# Fitting an antibody Fv to ribosomal protein uL29

How do you bind a largely helical surface where hydrophobic side chains sit among both acidic and basic ones? An antibody has to cover the greasy groups while paying for any water it strips from their charged neighbours. That was the problem posed by this site on large ribosomal subunit protein uL29 from Parachlamydiaceae.

Target sequence: MYKAKDLRDQSLEELEATYDESCRKLFELQNEFRSQKKRENPHEIKHARKDIARLLTVITEKRRGNQNQTNRG

Starting Fv: VH: EVKLVESGGGLVQPGGSRKLSCAASGFTFSLFWMAWVRQAPGKGPEWVAFISVSGKTKYYADTVTGRFTISRENAKNTLYLEMSSLRSEDTAMYYCARVNLGGPDPVPFAYWGQGTSVTVSS VL: DVVMTQTPLSLPVSLGDQASISCRSSQSLLLSEDINLLHWYLQKPGQSPKLLIYKASNRFSGVPDRFSGSGSGTDFTLKISRVEAEDLGVYFCSQDLFTPYTFGGGTKLEIK

Backbone model:
């Protein structure tokens, strides 16, 4: 589980990589859940979705701050 | 307002190739995974492919693996689908969709384009 | 893959009637106690699918309250309390608990 304050210390590049990896992990978890190997752990899917939402919030905040300083093309 | 506009469809011969495009506006394109979803005439939608925000992670439906390639250009707010070795069963309306994997939308495919038609026929 | 089966395939109605559409999944769509990852879309002629109901029973923004969803596990129902002309089209259920995410084959709501 990620905390927003800890995420804000990371670079935008690091956060975007973590976001992509978190989304990849959610996709794989839903595939494993289909096979019933992970059915006793439904909270993992919920937690993964929450982590993704937190990452997007911090990434959005940083992109707005960077656009005030640099053109990000 | 989220807007997705597909193009590049048309008639193609079996075994042929086609490249579809999707122009995105009204949201920060580079923050979202994107998808192609297709719908054969008279049938339900079928997910085709996902692509990550960086473009480095890609997933394909088994029905298209090895024949289709999803890609994106974040600087141009554009999503692509390259289709090769086309078959009659690939005949469908192809939709671009914004993907939610934990973001603001309540479902993975809340916003769809209007679609572009691909017909594979001799 | 999770198979989504809708009944009926076609549902002729008169304006003002109640309509009821069924969706069954080949696996339970229950993520946790009250959360079912089952969604409903309406596709009007010549349009893409538009979201109506998410997580079995929640109306999406702008959807009239004559639409309601119910069900849990493998059996789900969409009801329209008083059908209006703008409700005509094809209804699809979908699931996003399991990859690949899948859709039903559709139910066409049409005038008698």
């Amino acid at each position: 589980m990620y905390k927003a304050k800890d995420l804000r210390d990371q670079s935008l590049e690091e956060l975007e990589a973590t976001y992509d990896e978190s989304c990849r992990k959610l996709f794989e978890l839903q595939n494993e859940f289909r096979s019933q190997k992970k059915r006793e752990n439904p909270h993992e899917i919920k937690h993964a979705r929450k982590d993704i939402a937190r990452l997007l919030t911090v990434i959005t905040e940083k992109r707005r701050g960077n656009q005030n300083q640099t053109n990000r093309g | 307002e989220v807007k997705l506009v597909e193009s590049g469809g048309g008639l193609v011969q079996p075994g042929g190739s086609r490249k579809l495009s999707c122009a995105a506006s009204g949201f920060t394109f580079s923050l979202f995974w994107m998808a192609w979803v297709r719908q054969a005439p008279g049938k339900g939608p079928e997910w085709v492919a996902f692509i990550s925000v960086s473009g480095k992670t890609k997933y394909y439906a088994d029905t298209v693996t090895g024949r289709f390639t999803i890609s994106r250009e974040n600087a141009k707010n554009t999503l692509y689908l390259e289709m090769s070795s086309l078959r009659s069963e690939d005949t469908a309306m192809y939709y671009c969709a914004r993907v939610n994997l934990g973001g603001p939308d309540p479902v993975p495919f809340a916003y769809w384009g209007q679609g572009t038609s691909v017909t594979v026929s001799s | 893959d999770v198979v989504m089966t809708q009944t009926p395939l076609s549902l002729p109605v008169s304006l003002g009637d109640q309509a009821s559409i069924s969706c069954r999944s080949s696996q339970s769509l229950l993520l946790s106690e009250d959360i079912n990852l089952l969604h409903w879309y309406l596709q009007k002629p010549g349009q893409s699918p538009k979201l109506l109901i998410y997580k079995a029973s929640n109306r999406f923004s702008g959807v009239p309250d004559r639409f309601s969803g119910s069900g849990s596990g493998t059996d789900f129902t969409l009801k329209i309390s008083r059908v209006e002309a703008e409700d005509l089209g094809v209804y699809f259920c979908s699931q996003d608990l399991f990859t690949p995410y899948t859709f039903g084959g559709g139910t066409k709501l049409e005038i008698k």

Every structure and binding effect here was computed by a prediction model rather than measured. Numbering runs sequentially along each chain and follows no antibody scheme. Each variant was built on the current lead, initially the starting Fv.

## Variant 1

With light-chain S32H and D96S, the complex was predicted to be looser than with the current lead. Light-chain H32 left target K46 to hydrogen-bond with target H43, and light-chain L31 also lost K46. Light-chain S96 kept the backbone hydrogen bond to target Q30 but carried no charge, so either replacement could have been responsible.

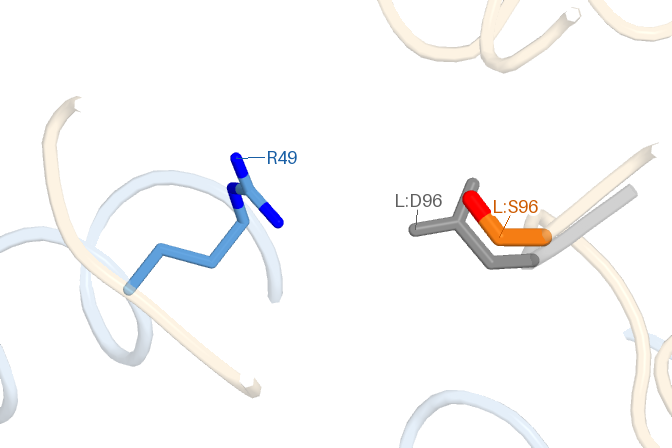
Light-chain D96S is shown with target R49, with the old side chain gray, the new one orange and the target blue. Each close-up shows one of several predicted models, with close polar atoms joined by dashes; the description keeps to bonds found in a majority of the models.

## Variant 2

Following heavy-chain S52Y and L101F plus light-chain Q27W, predicted binding was reduced. Heavy-chain F101 traded target C23 for L26 and I52, while light-chain W27 only grazed target F33. Heavy-chain Y52 settled against target D20 and R24, but heavy-chain S54 lost a hydrogen bond to D20. The extra bulk may have disturbed that polar contact.

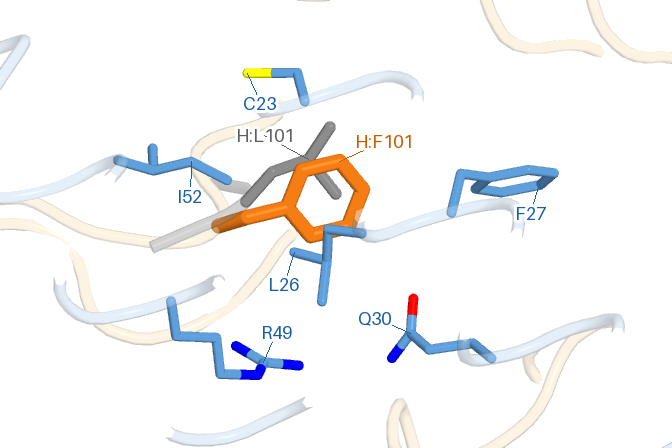
Heavy-chain L101F is shown with target C23, L26 and I52.

## Variant 3

Against the current lead, the heavy-chain F50I and G103I variant lost on predicted affinity. Heavy-chain I50 still met target F27, now joined by heavy-chain W47, and heavy-chain I103 rested on target L56. These contacts do not explain the loss.

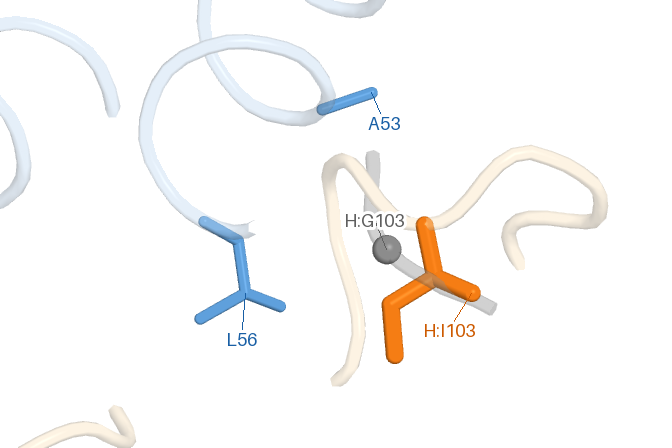
Heavy-chain G103I is shown with target A53 and L56.

## Variant 4

The complex bearing light-chain D96E and F98M was predicted to be tighter, making this the current lead. Light-chain E96 kept the backbone hydrogen bond to target Q30 and added a salt bridge to target R49, plausibly helped by glutamate's longer reach. Light-chain M98 covered target F33 and R34 as phenylalanine had. Heavy-chain W33 and L101 also picked up target F27, so the bridge cannot take sole credit.

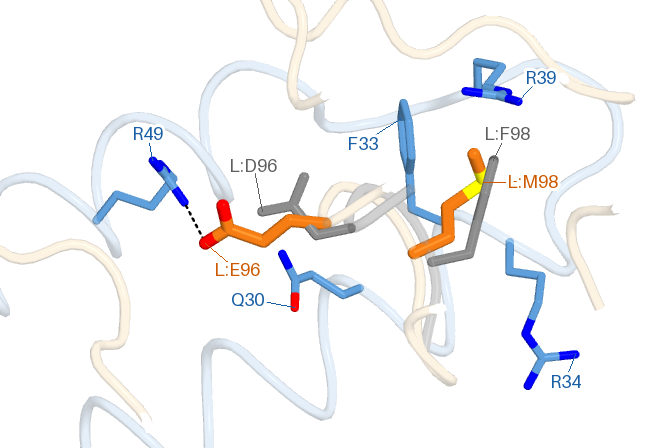
Light-chain D96E and F98M are shown with target Q30, F33, R34 and R49.

## Variant 5

After heavy-chain L101Y and light-chain L37Q, modelled binding fell sharply. The new tyrosine kept target C23 and reached L26 and I52, but gave up F27. The glutamine barely reached target R49, against which leucine had rested. Both replacements put polar groups where leucines had been, probably weakening useful nonpolar packing.

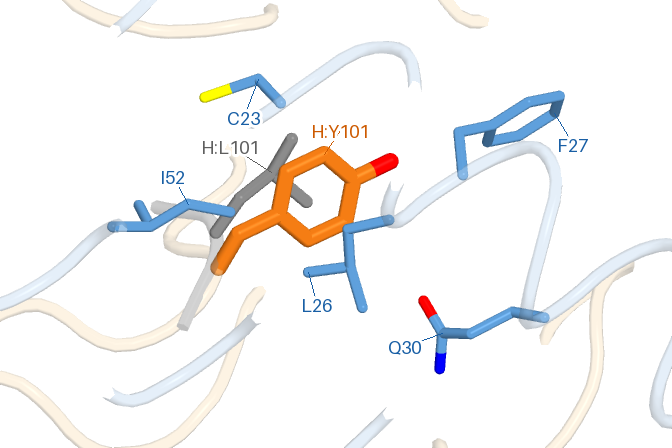
Heavy-chain L101Y is shown with target C23, L26, F27 and I52.

## Variant 6

The heavy-chain F50I, S54D and G102I variant lost heavily to the current lead on computed affinity. Heavy-chain S54 had hydrogen-bonded to target D20. Aspartate instead put a negative charge beside that acid, a likely penalty despite its new salt bridge to target R24. Heavy-chain I50 retained target F27 and heavy-chain I102 reached target C23 and L56, though their effects could not be separated.

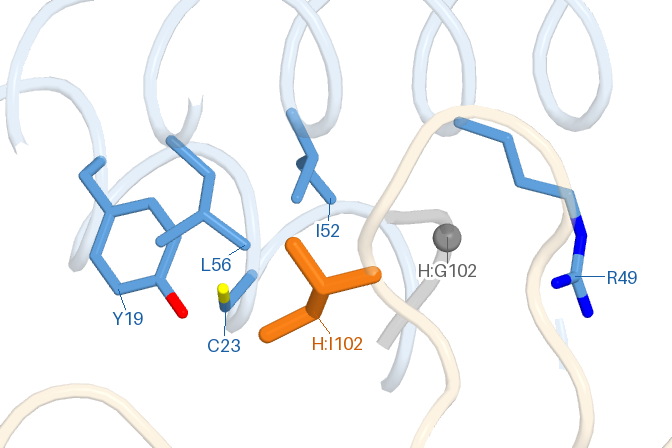
Heavy-chain G102I is shown with target C23 and L56.

## Variant 7

With heavy-chain V53I and S54D plus light-chain T99L, the modelled complex was looser than the current lead's. Heavy-chain I53 preserved valine's contacts, but heavy-chain D54 again faced the like charge of target D20. Light-chain L99 stayed on target F27 while losing threonine's hydrogen bonds to target N31 and R34. Either polar disruption could have contributed.

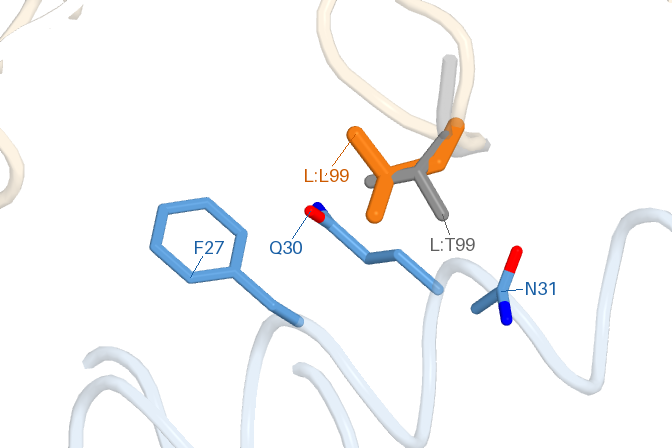
Light-chain T99L is shown with target F27, Q30 and N31.

## Variant 8

Following heavy-chain G102D and G103L, predicted binding was greatly reduced. Both glycines had only skimmed the target. The aspartate lay near hydrophobic target I52 and L56 without a salt bridge, while the leucine leaned on target R49 and K50. This loop may need glycine's small size or backbone freedom.

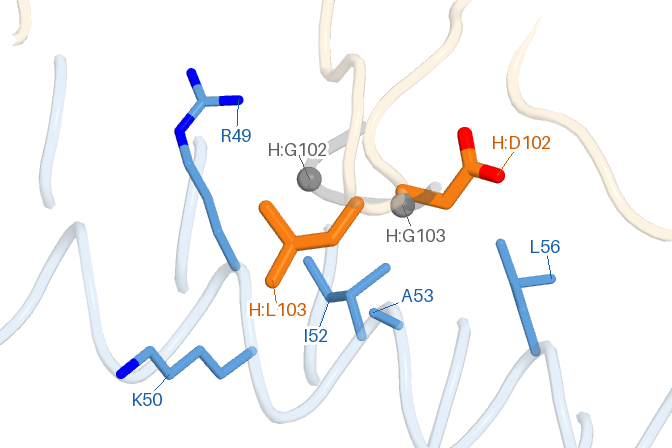
Heavy-chain G102D and G103L are shown with target R49, K50, I52 and L56.

## Variant 9

The variant with heavy-chain V53T and light-chain N36S won on predicted affinity and became the current lead. Threonine is shaped like valine but carries a hydroxyl, and it kept the packing on target Y19 and D20 while adding a side-chain hydrogen bond to D20. Light-chain position 36 had no stable target contact before or after. That makes threonine the likelier contributor, although it was not tested alone.

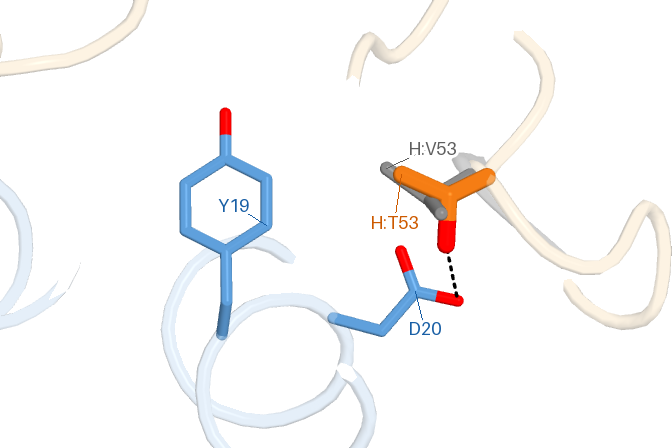
Heavy-chain V53T is shown with target Y19 and D20.

## Variant 10

The complex bearing heavy-chain L101K and light-chain T99R was expected to be far looser than the current lead's. The variant could not be placed reliably, so its contacts are unknown. Both original residues had touched target F27, and long cationic side chains plausibly suited that aromatic patch poorly.

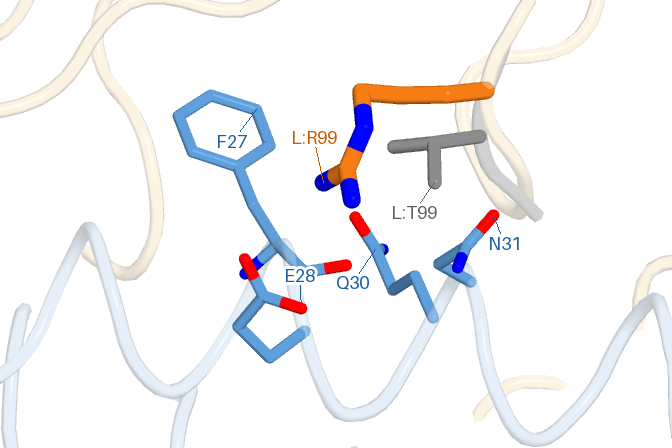
Light-chain T99R is shown with target F27, Q30 and N31, with the variant laid onto the earlier design's pose.

## Variant 11

After heavy-chain L31G and light-chain L37F, computed binding was essentially unaltered, and the current lead stayed. Glycine gave up leucine's packing on target E16, I59 and R63, while phenylalanine maintained contact with target R49. Either the lost packing mattered little or the replacements offset each other.

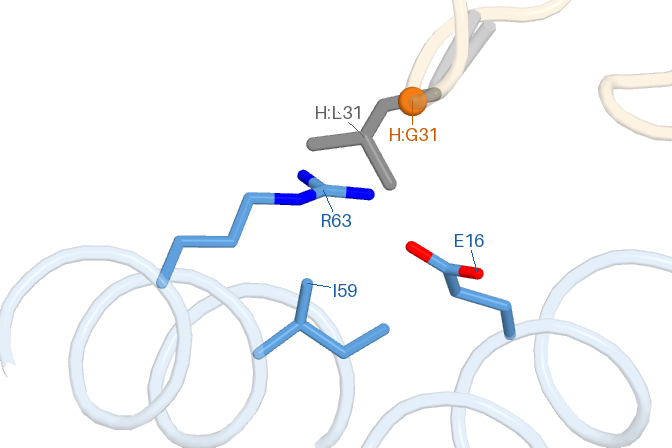
Heavy-chain L31G is shown with target E16, I59 and R63.

## Variant 12

Against the current lead, heavy-chain T53H with light-chain P100W lost by a wide margin on predicted affinity. Histidine still touched target Y19 and D20, but hydrogen bonds to D20 vanished from heavy-chain positions 33, 53 and 54. The new tryptophan met target R34 as proline had, leaving the broken network as the more visible suspect.

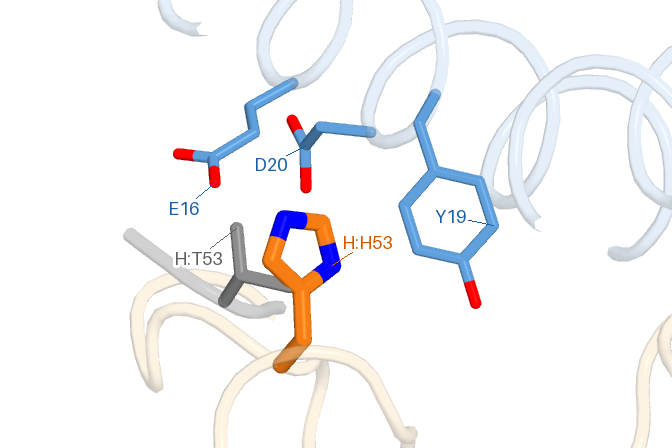
Heavy-chain T53H is shown with target E16, Y19 and D20.

## Variant 13

With heavy-chain L31Y plus light-chain Q27E and S32D, the complex was predicted to be tighter, and this became the current lead. Light-chain E27 turned a glancing contact with target R39 into a salt bridge, and light-chain D32 added one to its existing partner, target K46. Heavy-chain Y31 kept target R63 but lost E16 and I59. Charge pairing offers a plausible explanation, though the tyrosine may also have helped.

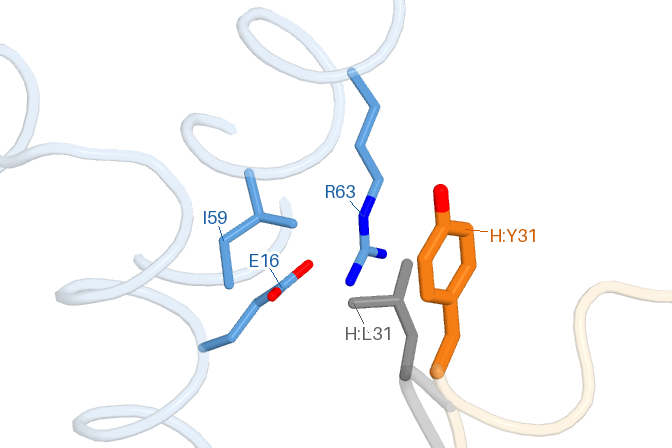
Heavy-chain L31Y is shown with target E16, I59 and R63.

## Variant 14

Following heavy-chain Y31F and light-chain E96A, modelled binding dropped steeply. Phenylalanine stayed against target R63, and alanine kept the backbone hydrogen bond to target Q30. However, target R49 lost both its salt bridge and its packing with light-chain L37. That probably mattered, although a role for the missing tyrosine hydroxyl cannot be excluded.

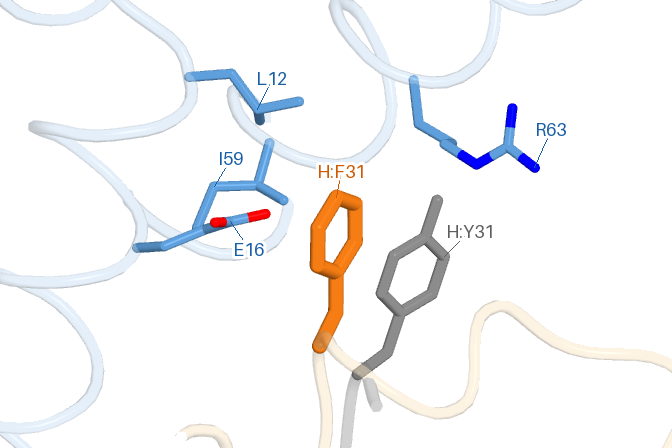
Heavy-chain Y31F is shown with target E16, I59 and R63.

## Variant 15

The variant with heavy-chain G103R and light-chain L31G trailed the current lead badly on computed affinity. Removing the leucine erased its packing on target I45, K46 and R49, while the arginine reached target Y19 and L56. The binder shifted and heavy-chain W33 lost target D20, suggesting that the damage spread beyond the replaced positions.

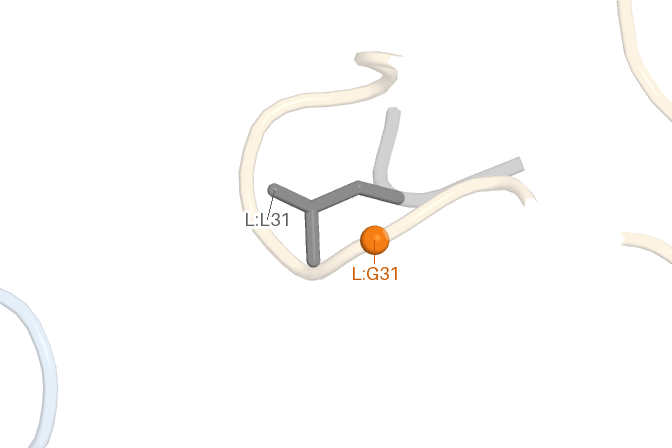
Light-chain L31G is shown with the old binder laid onto the new pose and no target residue close enough to draw.

## Variant 16

The complex bearing heavy-chain S52I and light-chain Y101W was predicted to be much looser than the current lead's. The tyrosine had touched target F27 and hydrogen-bonded to target Q30, whereas tryptophan merely brushed Q30. Isoleucine contacted target D20 and C23, but heavy-chain W33 and T53 lost hydrogen bonds to D20. Both larger residues may have fitted poorly.

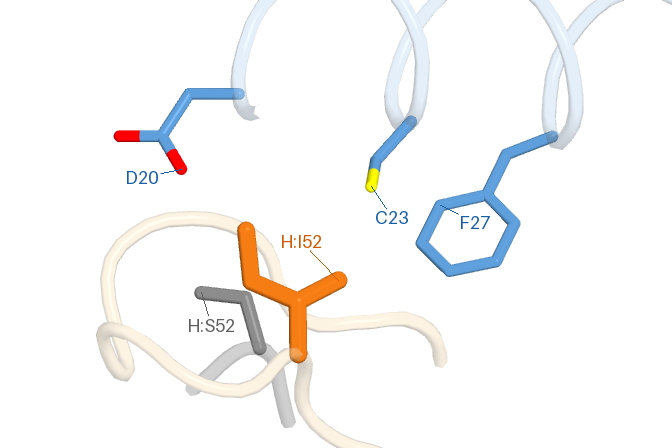
Heavy-chain S52I is shown with target D20, C23 and F27, with the old binder laid onto the new pose.

## Variant 17

After heavy-chain Y31L and light-chain E96D, both returns to starting residues, predicted binding was reduced. Leucine touched target E16 as well as R63, and aspartate kept the salt bridge to target R49, so glutamate's length was not essential for it here. Heavy-chain S52 lost its packing on target D20, but the contacts give no clear explanation.

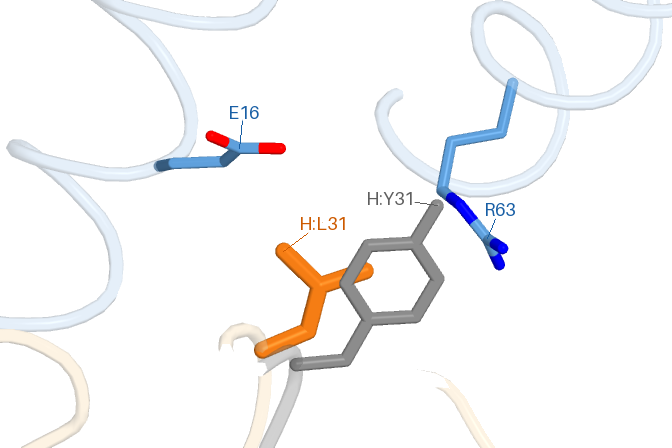
Heavy-chain Y31L is shown with target E16 and R63.

## The resulting design and what this target wants

Variant 13 was the best overall, with predicted binding far better than the starting Fv's. It carried heavy-chain L31Y and V53T with light-chain Q27E, S32D, N36S, D96E and F98M.

Final Fv: VH: EVKLVESGGGLVQPGGSRKLSCAASGFTFSYFWMAWVRQAPGKGPEWVAFISTSGKTKYYADTVTGRFTISRENAKNTLYLEMSSLRSEDTAMYYCARVNLGGPDPVPFAYWGQGTSVTVSS VL: DVVMTQTPLSLPVSLGDQASISCRSSESLLLDEDISLLHWYLQKPGQSPKLLIYKASNRFSGVPDRFSGSGSGTDFTLKISRVEAEDLGVYFCSQELMTPYTFGGGTKLEIK

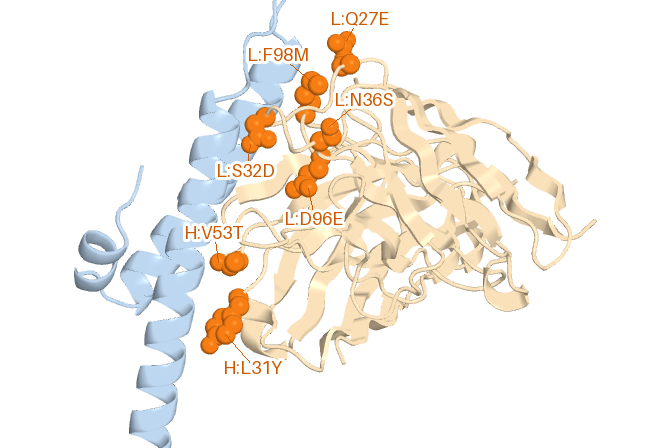
The whole final complex is shown with the target pale blue, the binder pale orange and side chains that differ from the start as orange spheres.

The predictions favored neutral hydrogen-bond donors around target D20, supplied by heavy-chain W33, T53 and S54. Variants with bulkier residues at heavy-chain 52 or 53, or an acid at 54, fared worse.

Around target F27, they favored the packing of heavy-chain W33, F50, Y59 and L101. Light-chain T99 and Y101 completed that patch, combining packing with hydrogen bonds to target N31 and Q30, respectively.

For the target's basic R39, K46 and R49, they favored the acidic partners light-chain E27, D32 and E96. Hydrophobic side chains at light-chain 31, 37 and 98 lay against those same target residues.

Replacements were always made in groups, so rules for single positions remain inferences. With that caveat, the predictions favored keeping heavy-chain Y31, G102 and G103, and avoiding positive charges beside target F27, loss of the acid at light-chain 96, and extra packing that costs established hydrogen bonds.